Researcher: Which surface of the target does this binder cover?

Modeller: A largely helical face of a cyclin from Giardia intestinalis, along with neighbouring loops. The binder is a nanobody. All structures and binding outcomes here are computed, not measured.

Researcher: The target sequence is: MSLKKVSLVAQQTLGYVAIFAAQVSGELDPMSMYGYFLNLVLRSRCELHIFVYASCVAYNVFCIWTGQLSALHVRRIFLAALSLSYNLLSDTGAEASAWAGVADDSLSETELARLQQWVLSVTGWNIHLLSSDIDRIWASILKGRSISPSAPLSC

The starting nanobody is: DVQLVESGGGLVQAGGSLRLSCAASGFLVSIDVVYWGRQAPGKGREWVSGIFPGINLTAYASSVKGRFTISRDNAKNTLYLQMNNLKPEDTALYYCAKFGVTDDYATEYWGQGTQVTVSS

A model of the two together, with the target as the first chain:
Amino acid sequence: MSLKKVSLVAQQTLGYVAIFAAQVSGELDPMSMYGYFLNLVLRSRCELHIFVYASCVAYNVFCIWTGQLSALHVRRIFLAALSLSYNLLSDTGAEASAWAGVADDSLSETELARLQQWVLSVTGWNIHLLSSDIDRIWASILKGRSISPSAPLSC
Amino acid sequence: DVQLVESGGGLVQAGGSLRLSCAASGFLVSIDVVYWGRQAPGKGREWVSGIFPGINLTAYASSVKGRFTISRDNAKNTLYLQMNNLKPEDTALYYCAKFGVTDDYATEYWGQGTQVTVSS
Repeated sequence: MSLKKVSLVAQQTLGYVAIFAAQVSGELDPMSMYGYFLNLVLRSRCELHIFVYASCVAYNVFCIWTGQLSALHVRRIFLAALSLSYNLLSDTGAEASAWAGVADDSLSETELARLQQWVLSVTGWNIHLLSSDIDRIWASILKGRSISPSAPLSC
Repeated sequence: DVQLVESGGGLVQAGGSLRLSCAASGFLVSIDVVYWGRQAPGKGREWVSGIFPGINLTAYASSVKGRFTISRDNAKNTLYLQMNNLKPEDTALYYCAKFGVTDDYATEYWGQGTQVTVSS
């Protein structure tokens, strides 16, 4: 019953990204990350390819940022990446207020806008990924699951 | 009606082994992300190991990696946790859990748990 809204492929995709995100945060709880991403996709109603795109944007942020990120910071970077990717790729973009409420009830519109600006700044304003970029980055995300959760991200 | 029923806990000496079972009903373990968690006396809940469907991808907390093995039997709709080389620090209530969907929100179901006690 509860699974009719989320395909097996979507659950697998969320699982891969959850493992990756848990590794980045140093918090070895991929189940919490999975729950967060499942909720994020359900609430946003975004297509799976947009979520994959957003994950690649987030990957680039994590490759560039050398500081320690908490699980909360990692989740919020994904939210910012998803909202940016949705607005870039979707015909019917969503308002900032709608995105601020999607996954984290403590995050304001102003805070989300600042996170989006930060993501753009860190990536050098380069979030327009080619299909080849996505294929390459996604392959790296998938390979991460075969590495120890505490291992540093390879870029 | 989602139900998760854990069994296989007990008292065991350090270095020993136990195999936990989680009988699932109301959903298929082959379709959902399912996991084992634990809660030691006076502490918060801690995840232990999980399986992601369709690719048989497994993950382990660093404290149990190499000692615990998660598996499933789709025909019996049952999740297992093989625990080897048990330590007193593994003493906890062990429960299995899954995520579900309610009105476009993720929700979480878990069982009552089975007690594992490791004596030194």

Numbering is sequential along each chain, with no antibody scheme. The first candidate changes the binder's Gly50 to Arg in CDR2, where glycine grazes target Met31. Is predicted binding stronger or weaker?

Modeller: Much weaker, so the starting design remains the current lead. No reliable pose emerges, but arginine may be too large for this spot.

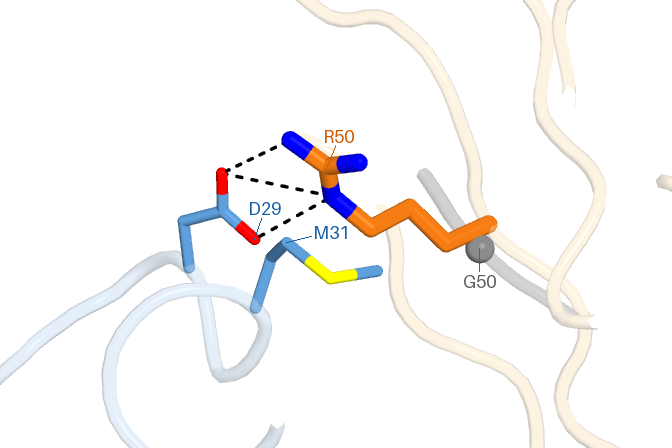
Gly50 to Arg near target Asp29 and Met31, with the old residue gray, the new one orange and target residues blue. Throughout, dashed lines are the polar contacts of just the one model drawn; a bond that most other predictions lack is treated as absent in the text.

Researcher: Is Gly50 to Asp, at that same spot, bad news for binding?

Modeller: Yes, predicted binding suffers badly, and the pose is again uncertain. Opposite charges both fail, which suggests too little room, or a cost to burying charge beside target Met31.

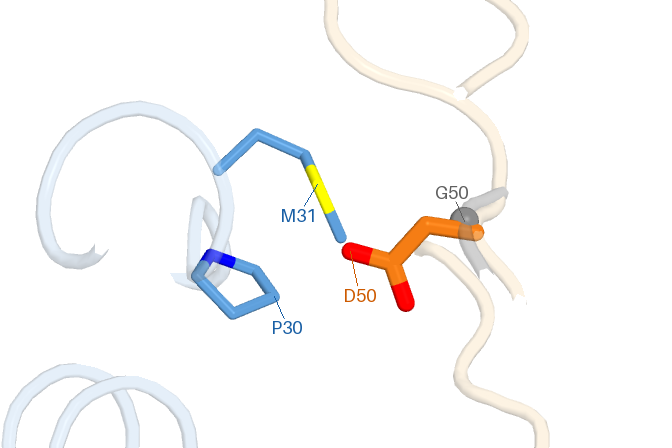
Gly50 to Asp, laid onto the earlier pose, with target Pro30 and Met31.

Researcher: Take Asp32 to Glu in CDR1, with Phe99 to Tyr and Val101 to Thr in CDR3. Asp32 brushes target Leu3 and Gln11, Phe99 rests against target Met31, Tyr34 and Gly35, and Val101 meets target Leu42. Is recognition compromised?

Modeller: Yes, predicted recognition is poorer, and the set is dropped. With no dependable pose, this candidate alone cannot show which substitution is responsible.

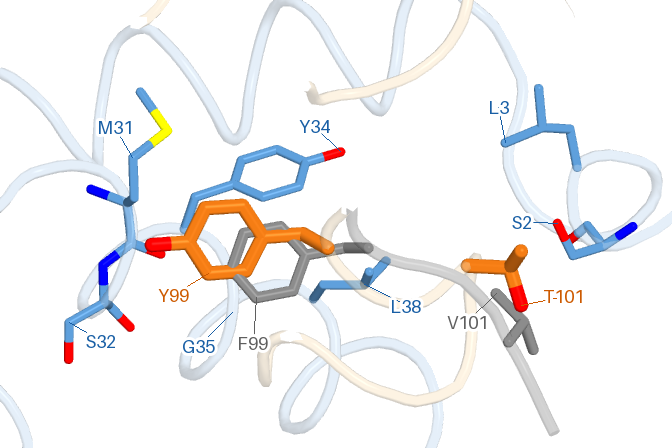
Phe99 to Tyr and Val101 to Thr, laid onto the earlier pose, with target Leu3, Met31, Tyr34 and Leu38.

Researcher: Now Asp32 to Val and Phe99 to Asp come with Leu57 to Glu, whose CDR2 leucine lies against target Tyr16. Stronger or weaker?

Modeller: Far weaker in the prediction, with no trustworthy pose. Putting carboxylates at hydrophobic contacts is probably costly, though the individual effects cannot be separated.

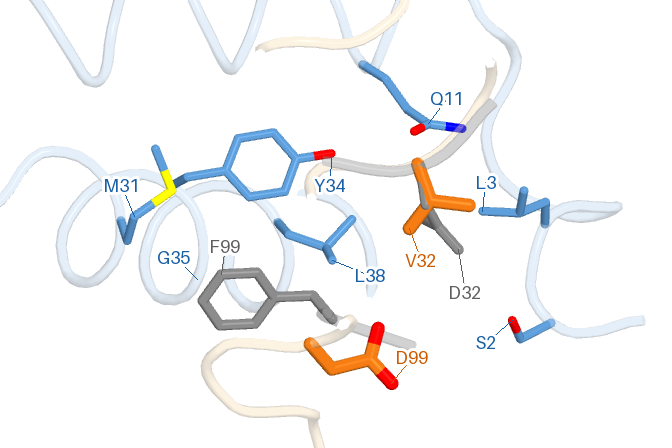
Phe99 to Asp and Asp32 to Val, laid onto the earlier pose, with target Leu3, Gln11, Met31 and Tyr34.

Researcher: Is Val101 to Thr alone bad news, given the valine's contact with target Leu42?

Modeller: Yes, predicted binding suffers, so the current lead stands. The pose is unresolved, but threonine keeps valine's shape and may force a hydroxyl into a spot suited to a methyl. That could also explain the earlier loss in combination.

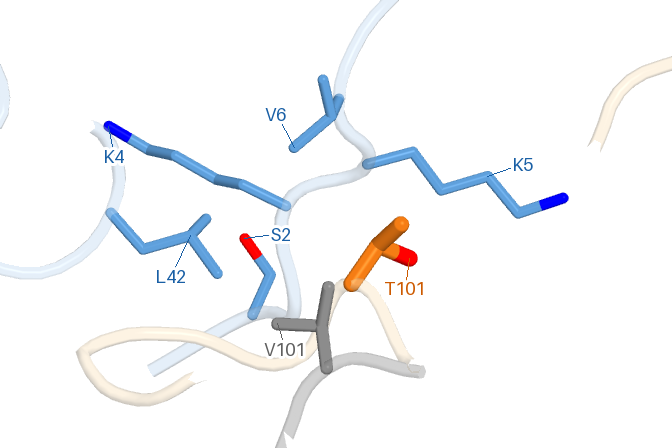
Val101 to Thr with target Lys4, Val6 and Leu42.

Researcher: Next come Ile31 to Thr and Val33 to Thr in CDR1, plus Phe99 to Tyr. Ile31's backbone hydrogen-bonds to target Gln11, while Val33 and Phe99 both touch target Met31 and Tyr34. Does this compromise recognition?

Modeller: No, predicted recognition improves, and this becomes the current lead. Thr31 keeps the backbone bond and reaches target Leu8. Thr33 hydrogen-bonds to target Gln11 and Tyr34. Tyr99 retains the ring's packing, adds target Leu38 and bonds to the backbone of target Met31.

Elsewhere, binder Pro53 gains contact with target Gln11, while binder Gly54 and Ile55 loosen from target Gln12. The likely benefit is hydroxyls finding partners with little change in shape, but no single substitution can take the credit.

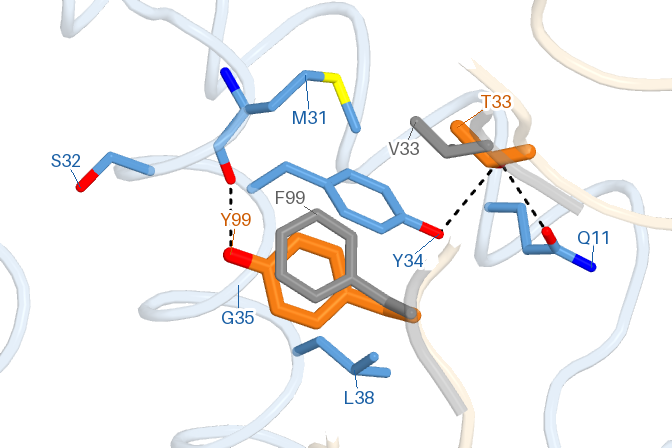
Phe99 to Tyr and Val33 to Thr with target Gln11, Met31, Tyr34 and Leu38.

Researcher: Ile55 in CDR2 now only skims target Gln12 and Tyr16. With Ile55 to Gly, is binding stronger or weaker?

Modeller: Stronger, by prediction, and the substitution is carried forward. Glycine makes no lasting contact, but the backbone of binder Gly54 regains its hydrogen bond to target Gln12. Extra backbone freedom may let the loop settle better.

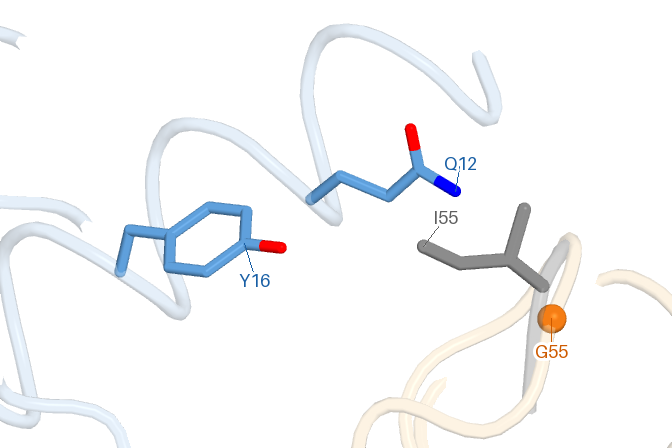
Ile55 to Gly with target Gln12 and Tyr16.

Researcher: Val101 currently touches target Lys4 and Leu42. Is Val101 to Gln bad news?

Modeller: No, it is predicted to be neutral, and is not kept. Glutamine meets target Leu3 and the pose shifts. The binder's framework Trp47 gains contacts with target Leu28 and Asp29, while its Thr31 and Thr33 lose their bonds to target Gln11. These changes may cancel out.

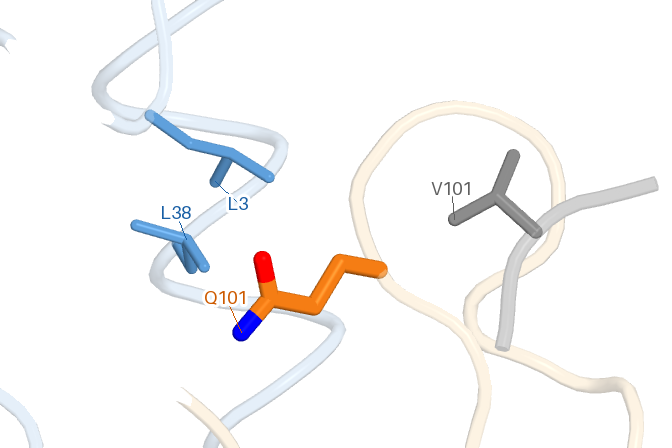
Val101 to Gln, with the old binder laid onto the new pose, near target Leu3 and Leu38.

Researcher: Tyr109 in CDR3 has no consistent target contact. Does Tyr109 to Asn compromise recognition?

Modeller: No, modelled recognition is essentially unaffected, and the current lead stays. Asparagine is equally unengaged, which probably explains the tolerance. Binder Leu57 gains target Gly15, while binder Thr33 loses its bonds to target Gln11.

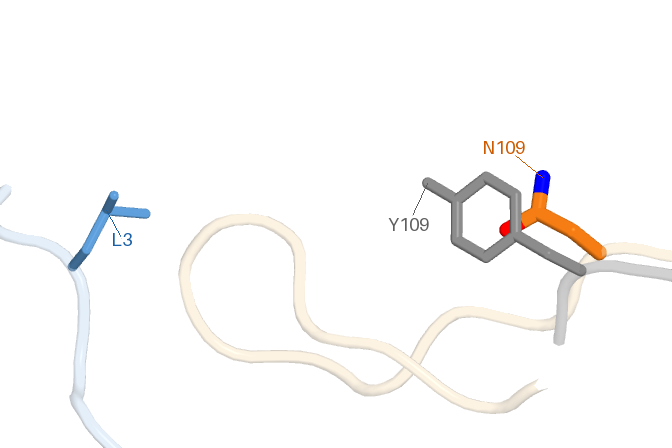
Tyr109 to Asn with target Leu3.

Researcher: Tyr99 bonds to the backbone of target Met31 and nestles against that residue, Tyr34 and Gly35. Stronger or weaker with Tyr99 to Arg?

Modeller: Neither; predicted binding is about equal, so tyrosine stays. In a shifted pose, arginine forms a salt bridge with target Asp29 and touches target Met31 and Ser32. This and new packing elsewhere may offset the loss of CDR1's bonds to target Gln11.

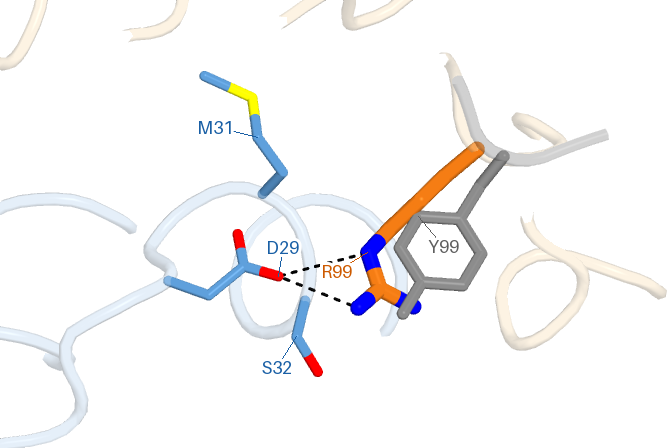
Tyr99 to Arg, with the old binder laid onto the new pose, near target Asp29, Met31 and Ser32.

Researcher: Consider Pro53 to Gly, Tyr99 to Leu and Tyr109 to His. The tyrosines sit as before, and Pro53 in CDR2 touches target Leu8 and Gln11, its backbone bonding to target Gln12. Bad news?

Modeller: No, the prediction is neutral, and none is retained. Gly53 makes only faint contact, His109 has no stable partner, and Leu99 still covers target Tyr34 and Gly35. New contacts, including binder Phe52 against target Pro30, may compensate for what is lost.

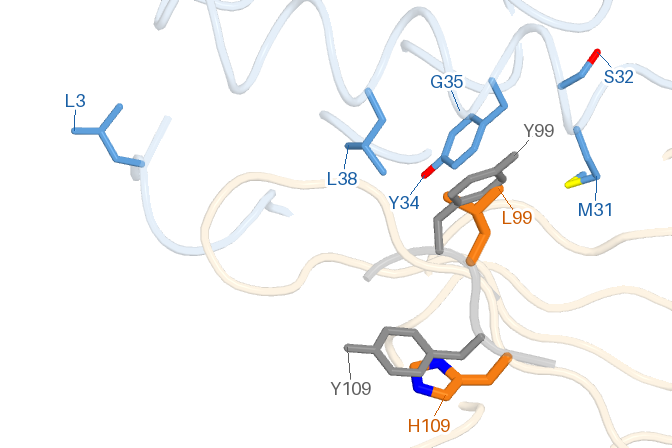
Tyr99 to Leu and Tyr109 to His with target Leu3, Met31, Tyr34 and Gly35.

Researcher: Tyr105 in CDR3 leans on target Arg43. Does Tyr105 to Asp compromise recognition?

Modeller: No, predicted recognition holds level, leaving the current lead in place. Aspartate forms a salt bridge with the same arginine, apparently an even trade for aromatic packing.

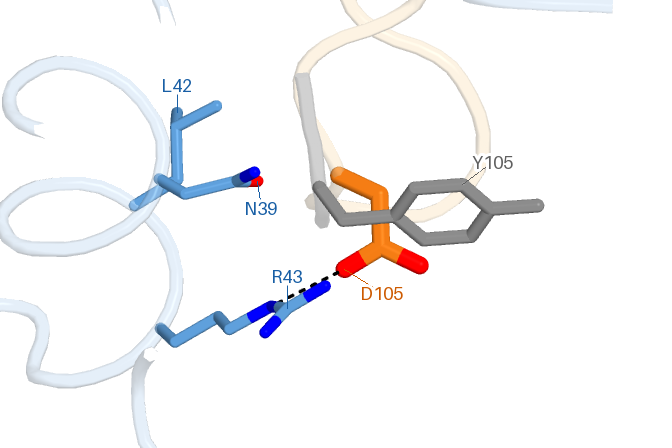
Tyr105 to Asp with target Asn39, Leu42 and Arg43.

Researcher: Another candidate combines Asp32 to Glu, Phe52 to Met and Pro53 to Glu. Asp32 grazes target Gln11, Phe52 in CDR2 sits against target Gly15, Met31 and Tyr34, and Pro53 engages target Leu8, Gln11 and Gln12. Stronger or weaker?

Modeller: Much weaker, as modelled. Glu32 reaches target Leu3 and Met52 still finds hydrophobic partners, but Glu53 scarcely reaches target Gln12, and CDR1's bonds to target Gln11 disappear. Losing both rings may unsettle the fit, though the blame cannot be divided.

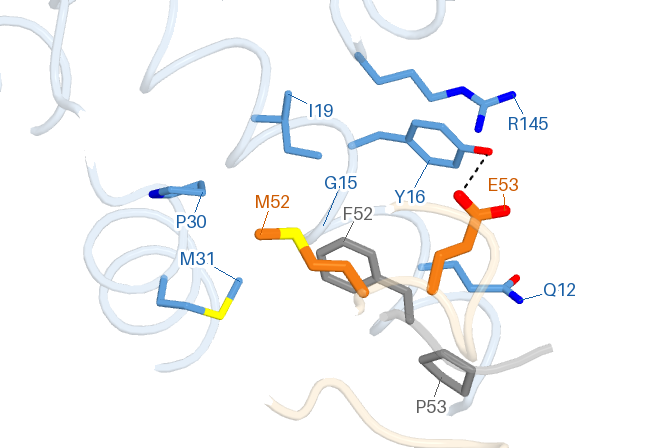
Phe52 to Met and Pro53 to Glu with target Gln12, Gly15, Ile19 and Met31.

Researcher: What about Thr33 to Met, Tyr99 to Leu and Asp104 to Met? Thr33 bonds to target Gln11 and Tyr34, Tyr99 to target Met31, and Asp104 in CDR3 pairs with target Arg45. Is that bad news?

Modeller: Yes, predicted binding falls sharply, with no credible pose. Leu99 is tolerated in another combination, so suspicion falls on the methionines, which cannot reproduce the hydrogen bonds or salt bridge. Neither appears alone, however.

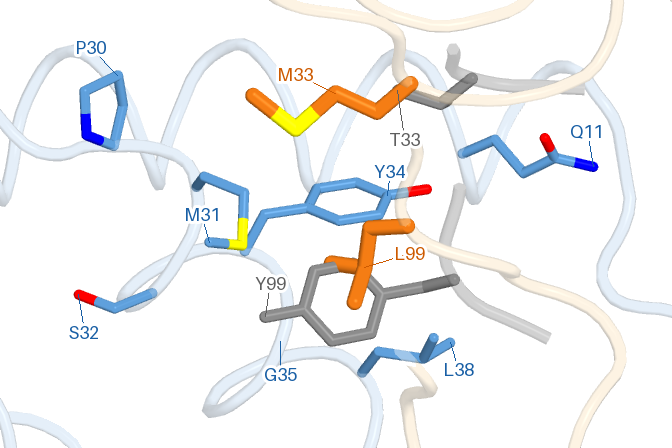
Tyr99 to Leu and Thr33 to Met with target Gln11, Met31 and Tyr34.

Researcher: Within CDR2, take Pro53 to Met, Thr58 to Gln and Ala59 to Glu. Pro53 sits as before, Thr58 has no regular partner, and Ala59 touches target Ile19. Is recognition compromised?

Modeller: Yes, predicted recognition declines, so the current lead is unchanged. Met53 packs against target Leu8, Gln11 and Gln12, and Glu59 gains a salt bridge with target Arg145, but binder Gly54 loses its bond to target Gln12. Altered loop geometry may outweigh the gains.

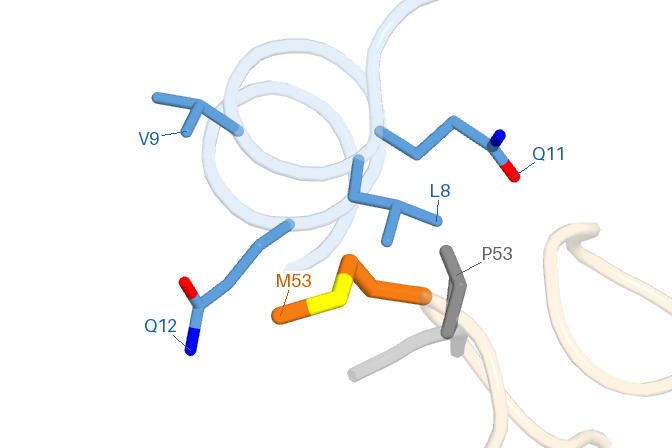
Pro53 to Met with target Leu8, Gln11 and Gln12.

Researcher: Back at the unengaged Tyr109, is binding stronger or weaker with Tyr109 to Phe?

Modeller: Neither; it is computed to be about equal, and tyrosine remains. Phenylalanine touches target Leu3, and binder Val101 gains a backbone bond to target Lys4. The contacts don't explain why no benefit follows.

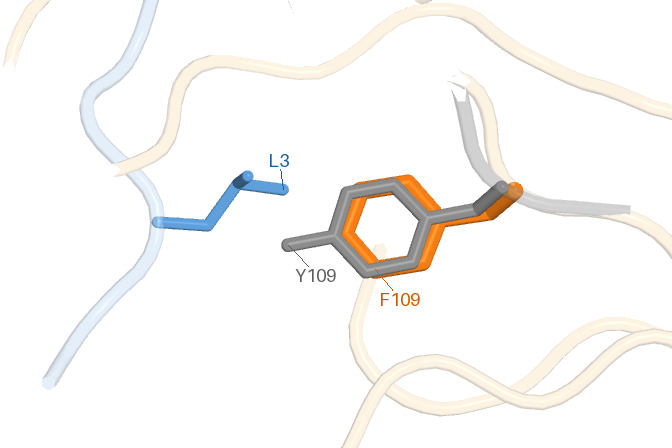
Tyr109 to Phe with target Leu3.

Researcher: Gly100 in CDR3 just brushes target Leu38. Is Gly100 to Leu bad news?

Modeller: No, good news: predicted binding rises, making this the current lead. Leucine lies against target Leu3. Binder Val101 gains a backbone bond to target Lys4 and contact with target Val6, while binder Ala106 loses packing against target Asn39. The leucine may help secure the target's N-terminal stretch.

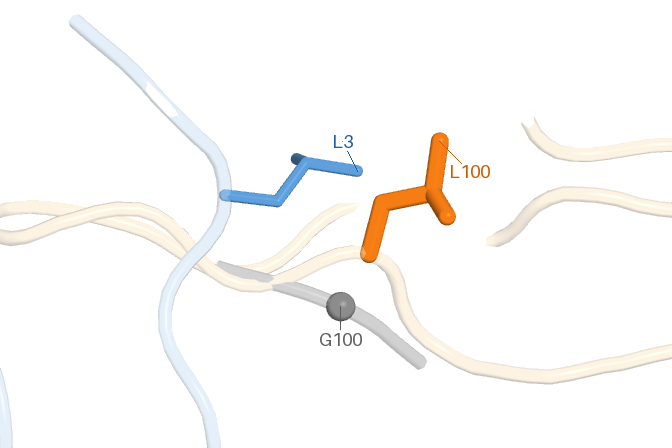
Gly100 to Leu with target Leu3.

Researcher: Which design comes out best overall?

Modeller: That one, predicted to bind far better than the start. It carries Ile31 to Thr, Val33 to Thr, Ile55 to Gly, Phe99 to Tyr and Gly100 to Leu.

Its sequence is: DVQLVESGGGLVQAGGSLRLSCAASGFLVSTDTVYWGRQAPGKGREWVSGIFPGGNLTAYASSVKGRFTISRDNAKNTLYLQMNNLKPEDTALYYCAKYLVTDDYATEYWGQGTQVTVSS

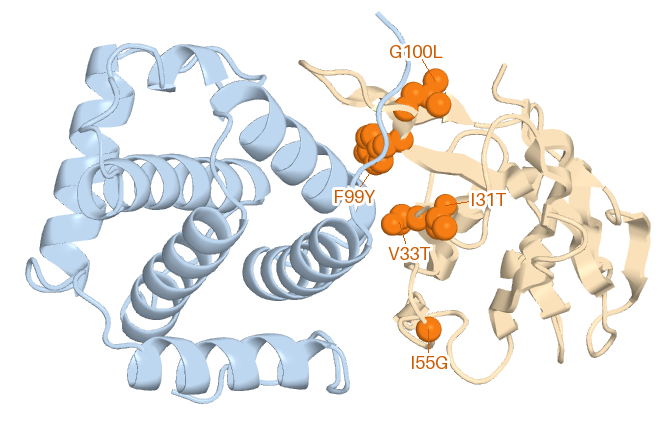
The final complex, with the target pale blue, the binder pale orange and side chains that differ from the start as orange spheres.

Researcher: So what does this target want from a binder?

Modeller: The predictions favor an aromatic core, with binder Tyr35, Trp47, Phe52 and Tyr99 gathered around target Met31 and Tyr34. Beside it, they favor threonines at binder positions 31 and 33, facing target Gln11, and a Pro53, Gly54, Gly55 turn offering its backbone to target Gln12. In CDR3, hydrophobic Leu100 and Val101 cover target Leu3, Val6 and Leu42, while binder Asp104 pairs with target Arg45.

Binder positions 99, 105 and 109 allow some variety. The predictions argue against charged side chains at binder position 50, threonine at 101, and combinations that put acids on hydrophobic contacts or strip the polar groups from positions 33 and 104. They favor additions that preserve the existing fit, since a new contact alone does not guarantee better predicted binding.